# Mutating a minibinder against Psychrobacter glutaredoxin 2

The surface of Psychrobacter glutaredoxin 2 covered by this binder was a patchwork of loops and short helical stretches. Methionines, alanines and threonines formed a largely nonpolar middle, with acidic residues along one side and a cysteine, a histidine and a leucine along another. The binder, 80 residues in three helices, met it with the first two.

Target sequence: MYENNNVSTLRAHMIEEKPELGSSENFAKWWLLGTSGCHLCDIAEQLITQLQVVQRVTYEPVDIADFSEPLMMAFATTIPVVLTPTKRLDYPFSVLDLQRLL

Starting binder sequence: DDDDVADRIRELKELFLQIISELRKNGYSEDDAYFFYLLFSAFMDEIEEAIEEDDEDEAEEALDAAIDIFEEILDSFLSA

This is the structural model for those sequences.
Amino acid sequence: MYENNNVSTLRAHMIEEKPELGSSENFAKWWLLGTSGCHLCDIAEQLITQLQVVQRVTYEPVDIADFSEPLMMAFATTIPVVLTPTKRLDYPFSVLDLQRLL
Amino acid sequence: DDDDVADRIRELKELFLQIISELRKNGYSEDDAYFFYLLFSAFMDEIEEAIEEDDEDEAEEALDAAIDIFEEILDSFLSA
Repeated sequence: MYENNNVSTLRAHMIEEKPELGSSENFAKWWLLGTSGCHLCDIAEQLITQLQVVQRVTYEPVDIADFSEPLMMAFATTIPVVLTPTKRLDYPFSVLDLQRLL
Repeated sequence: DDDDVADRIRELKELFLQIISELRKNGYSEDDAYFFYLLFSAFMDEIEEAIEEDDEDEAEEALDAAIDIFEEILDSFLSA
């Protein structure tokens, strides 16, 4: 059972391990969960860049290798993942899917 | 450039994540992903045990072995 409450809970755990995500600068941004050398994660970043041509959206890249093993494993098979303050979108997604998060 | 054990553990985590990404790209099953998770967990248990025992040489040896093995696995996907 997956709900928007899970997003808030997951974000709280991530801030606990990486406090800079809770700063006023980062808290309201989209978080793009991924890792380096991840081809799908590169595609996701390109899609966000395409959206940015027509929408004012900012994101923070988050490398899940920086998290403890339990938190990293929560996303290991689903990255790239876009987290907004209230919503989660797992790859595959299109630019239109990303726009619907706004 | 890393003598820091923490940075090398991060490298191992990145390699594991890159392997999982290649599996998904190539349509491998969840059973295949679970096998690599078990392997990763076994390496991490060995490394963490060595760190807990304050055995730096054993920790570095376990890290070297794990990184070498995961690099070889990743290379096999990338060269296929």

Every structure and binding outcome described here was computed, and none was measured. Each variant was built from, and compared with, the parent sequence, meaning the best design up to that point.

## L17→H

The binder's L17, on helix 1, sat among the target's T35, I64, A65, M72 and A76. With histidine there, predicted affinity fell sharply. The variant could not be placed on the target with confidence, so no new contacts could be assigned. A rigid, polar ring probably suited this greasy hollow poorly.

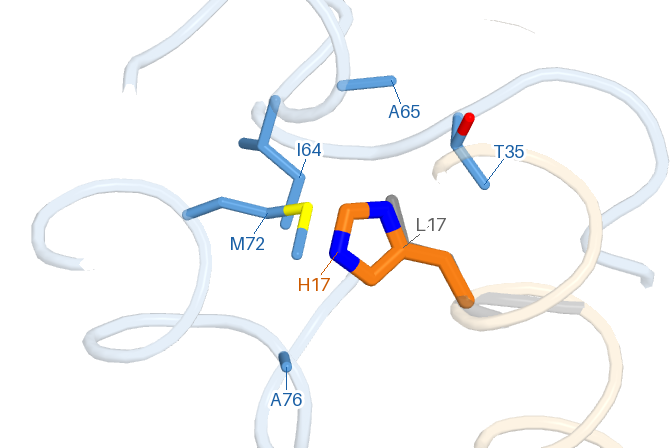
L17→H laid onto the parent's pose beside target T35, I64, A65, M72 and A76, with the old side chain in gray, the new one in orange and target residues in blue. These views use one predicted model apiece and draw its polar contacts as dashes; the discussion ignores those that don't recur across predictions.

## L17→E

The same leucine, nestled against target I64, M72 and their neighbors, next became glutamate. This was expected to reduce affinity greatly, and again no reliable binding geometry emerged. Burying a carboxylate costs it its surrounding water, and both substitutions suggested that this site offered a polar group little in return.

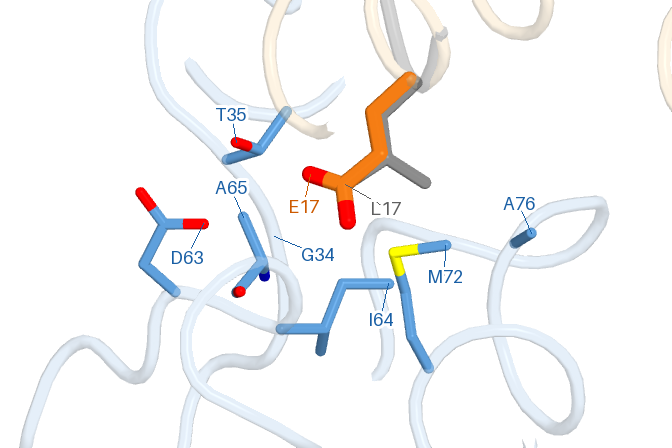
L17→E laid onto the parent's pose, with target residues including T35, D63, I64, M72 and A76.

## K25→S

Farther along helix 1, the binder's K25 rested against target H39. Serine raised predicted affinity, and this variant became the parent sequence. S25 only grazed target H39 and L40, but the binder's R10 gained contact with target A65, and its S21 with target C38. Removing a long, charged side chain may have let the helix settle more comfortably.

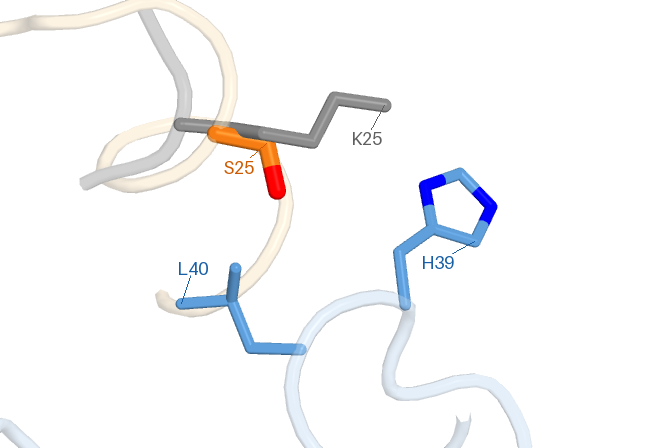
K25→S beside target H39 and L40.

## D1→N

D1, at the binder's N-terminus, had no lasting contact with the target. Asparagine left predicted affinity about the same and was not adopted. It also stayed clear of the target, so the lost charge probably had little to act on.

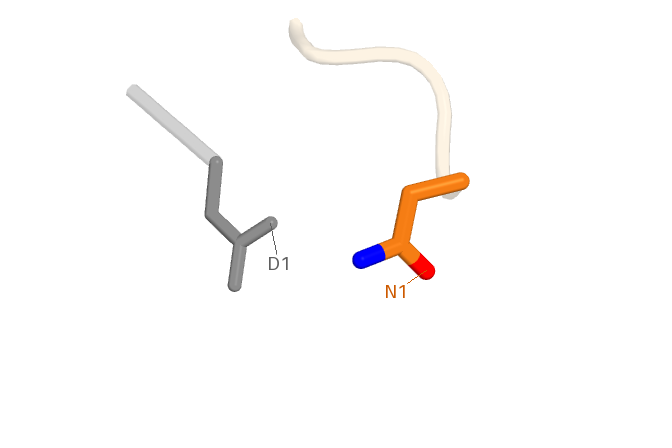
D1→N, with the old binder laid onto the new pose and no target residue close enough to draw.

## R24→G

The binder's R24, on helix 1, lay against target L40, T77 and T78 and hydrogen-bonded to the backbone of T77 and I79. Predicted affinity dropped steeply with glycine. Position 24 lost its hold on the target, and the recently gained contacts of binder R10 and S21 disappeared too. Arginine had apparently been an anchor, and glycine's flexibility may also have loosened the helix.

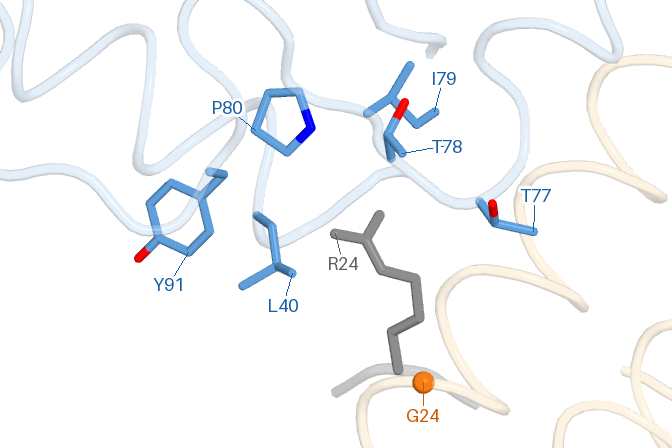
R24→G with target L40, T77, T78, I79, P80 and Y91.

## R24→I

Isoleucine was then tried in place of the arginine that reached the backbone of target T77 and I79. The swap was expected to reduce affinity, though less severely than glycine. I24 just brushed target T77, and the same contacts of binder R10 and S21 were lost. A short, branched hydrocarbon could offer some surface, but seemingly could not replace arginine's reach and hydrogen bonds.

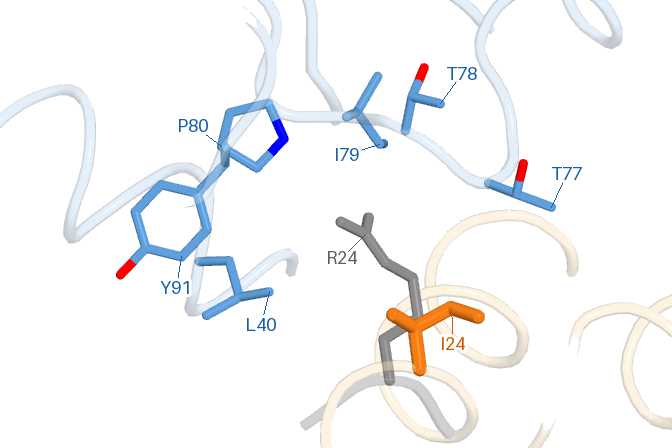
R24→I with target L40, T77, T78, I79, P80 and Y91.

## S25→Y

The parent's S25 made only glancing contact with target H39 and L40. When it became tyrosine, predicted affinity rose, and the mutation was carried forward. Y25 leaned against target H39, probably giving the histidine a broader surface than serine could, without restoring lysine's charge.

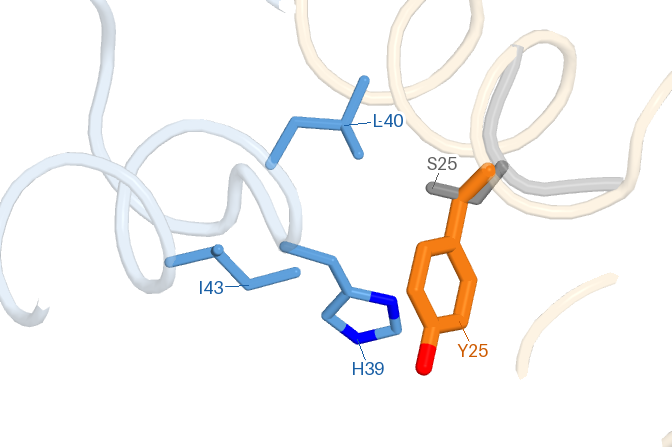
S25→Y beside target H39, L40 and I43.

## S21→D/A33→I/L74→R

The binder's S21, on helix 1, touched target C38, while A33 on helix 2 and L74 on helix 3 had no regular partners on the target. Together, these mutations were expected to enhance affinity, and all three entered the parent sequence.

D21 lay against target C38 and H39 and hydrogen-bonded to the backbone of H39 and L40. I33 skimmed target T77, R74 stayed away from the interface, and binder F16 picked up target A76. Aspartate is well suited to accepting hydrogen bonds from backbone amides at the start of a helix, making D21 a plausible contributor, but it was never tested alone.

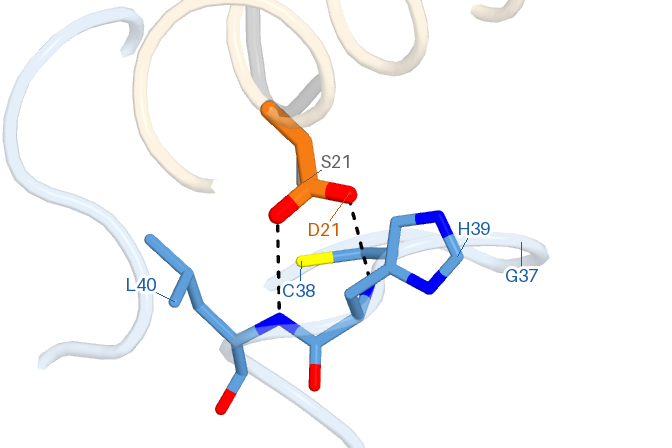
S21→D with target G37, C38, H39 and L40.

## E14→Q/S41→L

On helix 1, the binder's E14 hydrogen-bonded to target S36 but sat near the similarly charged target D63. On helix 2, S41 scarcely reached target E69 and M73. Predicted affinity rose with the pair of mutations, and both were kept.

Q14 hydrogen-bonded to target T35, S36 and D63, and L41 settled against target M73. Elsewhere, binder Y37 gained target T77, while binder F40 lost target E69. The amide likely turned a repulsion into a favorable interaction, and leucine gave the methionine a nonpolar neighbor. Either or both could have produced the gain.

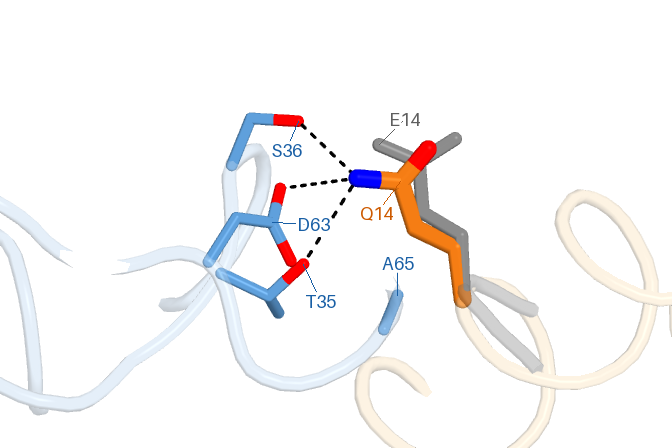
E14→Q with target T35, S36, D63 and A65.

## R24→E

The binder's R24 still spanned target L40, T77 and T78, bonding to the backbone of T77 and I79. Reversing its charge caused a large fall in predicted affinity. E24 made only faint contact with target L40, T77 and I79, and binder Y25 lost the contact it had by then with target L40. A new hydrogen bond from binder K13 to the backbone of target A65 did not compensate. Arginine had probably been donating to backbone carbonyls, which a carboxylate cannot do.

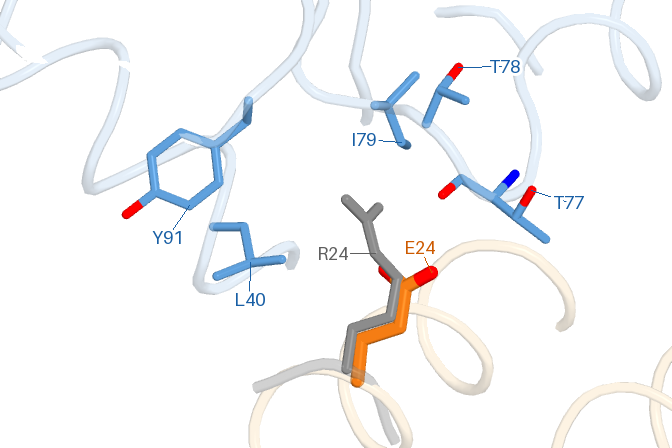
R24→E with target L40, T77, T78, I79 and Y91.

## D2→A/D31→G/E60→L

These mutations removed an acidic residue from each binder helix, none of them in sustained contact with the target. Predicted affinity was essentially unchanged, and the parent sequence stood. The replacements also stayed off the interface, suggesting that these outlying charges mattered little.

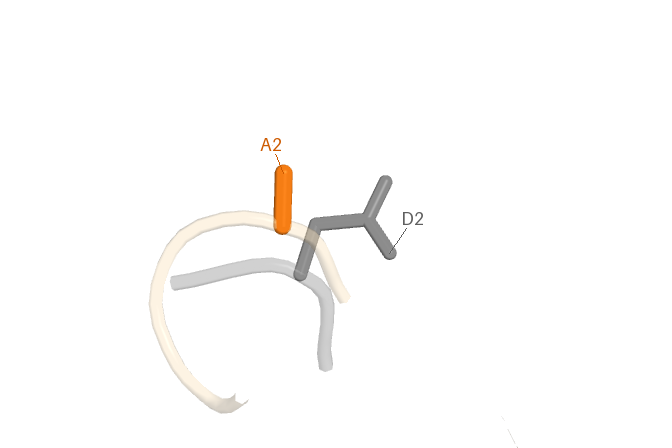
D2→A, with no target residue close enough to draw.

## S79→A

The binder's S79, near the end of helix 3, did not engage the target. Alanine was expected to leave affinity much as it was, and was not retained. It found no target partner either, so any benefit from its preference for helices went unseen.

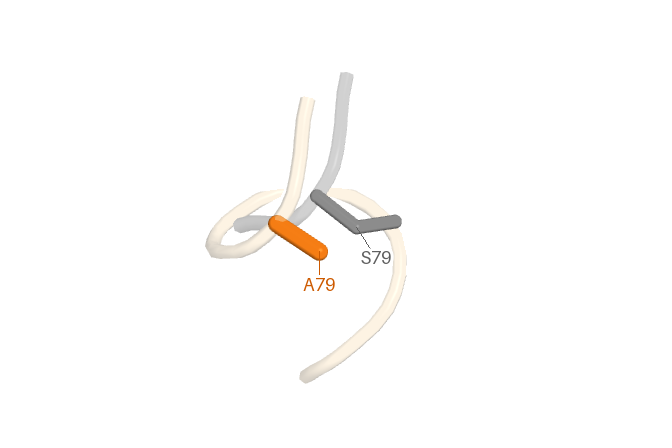
S79→A, with no target residue near enough to show.

## E22→I/R24→N

On helix 1, the parent's E22 hydrogen-bonded to target H39, while R24 held the target's T77–I79 loop and touched L40. Changing both lowered predicted affinity. I22 only brushed target H39. N24 kept a hydrogen bond to the backbone of target T77 but lost arginine's other contacts, while binder L17 gained target I79. Asparagine's shorter reach fitted the earlier losses at position 24, although the missing E22 hydrogen bond may have contributed as well.

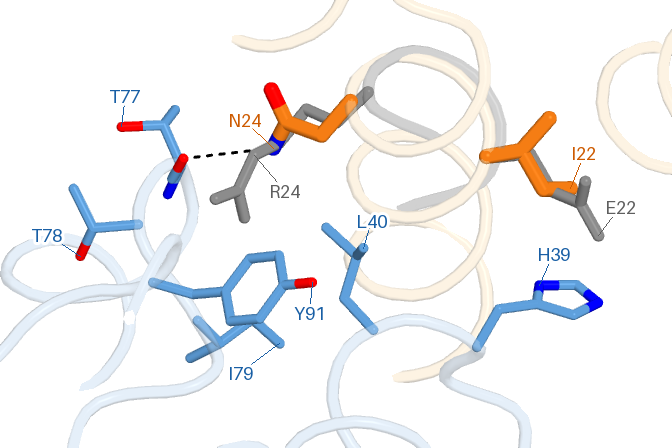
E22→I/R24→N with target H39, L40, T77, T78, I79 and Y91.

## E49→Q/A62→V/E71→A

The binder's E49 on helix 2, and A62 and E71 on helix 3, all lacked persistent target contacts. Predicted affinity held level when they were mutated together, so the parent sequence was unchanged. None of the new side chains engaged the target, which probably explained the indifference.

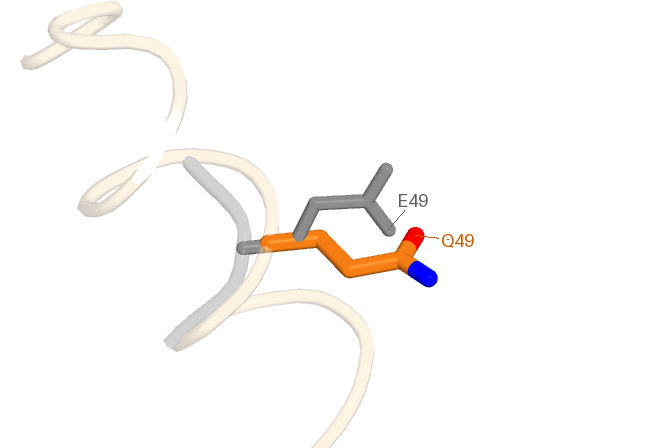
E49→Q, with no target residue close enough to draw.

## E49→Q

Here the binder's E49, still without a target partner, was mutated alone. No appreciable change in affinity was expected, and glutamine was not adopted. Q49 made no lasting contact. Comparison with position 14 suggested that neutralizing a glutamate is useful only where it faces something on the target.

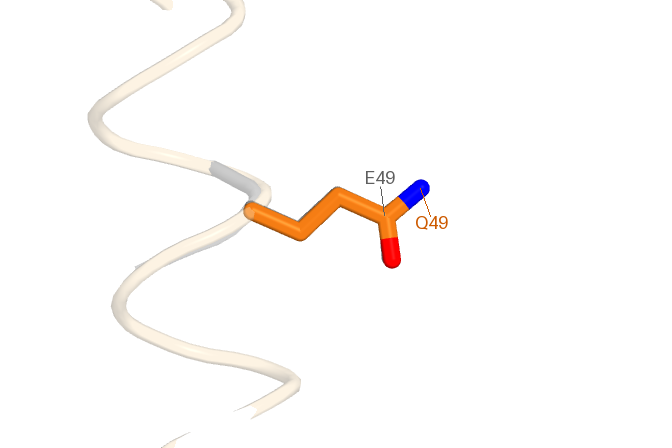
E49→Q as a single mutation, with no target residue near enough to show.

## R10→H/Y25→V/Y37→V

The binder's R10, on helix 1, formed salt bridges with target D63 and D66 and touched A65. Its Y25 lay against target H39 and L40, and its Y37, on helix 2, against target M73 and T77. Predicted affinity stayed about the same, and the mutations were not carried forward.

H10 gave up the salt bridges but contacted target A65 and hydrogen-bonded to D66. V25 kept both of tyrosine's partners, whereas V37 only grazed its own. Binder Q14 also lost its bond to target T35, R24 its side-on contact with target T77, and L41 its contact with target M73. The contacts did not explain why these losses cost so little.

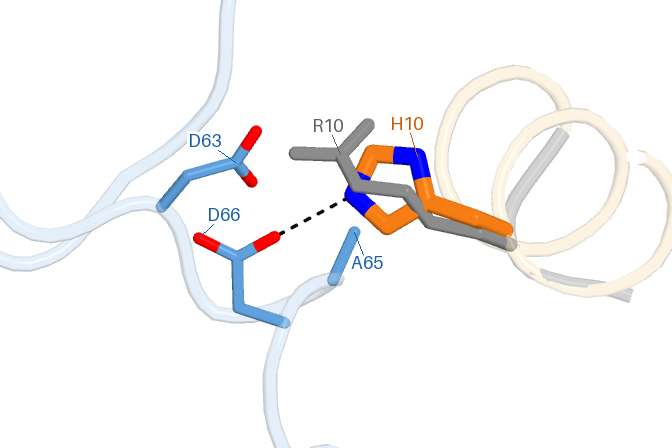
R10→H with target D63, A65 and D66.

## The final design

The best design carried E14→Q/S21→D/K25→Y/A33→I/S41→L/L74→R. Its predicted affinity was far higher than that of the starting binder, and its interface was modelled with confidence.

Final binder sequence: DDDDVADRIRELKQLFLQIIDELRYNGYSEDDIYFFYLLFLAFMDEIEEAIEEDDEDEAEEALDAAIDIFEEIRDSFLSA

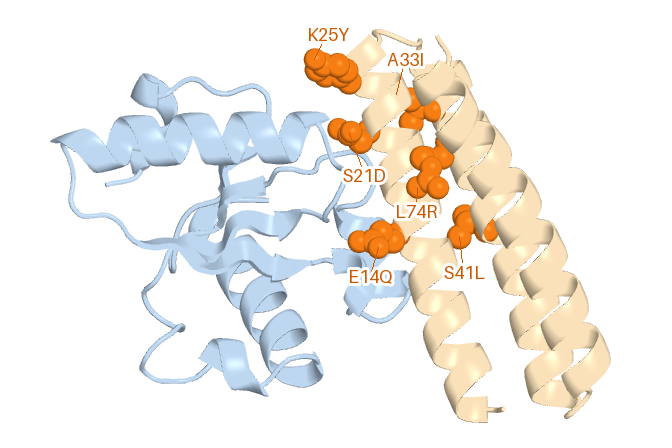
The whole final complex, with the target in pale blue, the binder in pale orange and side chains that differ from the start as orange spheres.

## What this target wants

The predictions favored two binder anchors most clearly: leucine at 17, in the hollow around target I64, M72 and A76, and arginine at 24, reaching the backbone of target T77 and I79. Around them, binder F16, I20, Y37, F40 and L41 covered the target's M72, M73 and T77 with nonpolar or aromatic surface, though their individual contributions were not isolated.

At the polar edges, the favored combinations put a neutral amide at binder position 14, beside target D63, and aspartate at 21, against the backbone of target H39 and L40. Position 25 did best with an uncharged side chain large enough to meet target H39. Tyrosine served, and valine was tolerated in a combination that also replaced binder R10 and Y37.

The predictions argued against polar or charged residues at 17, shorter or acidic ones at 24, lysine at 25, and probably an acid facing target D63. Mutations confined to positions away from the interface offered no predicted gain.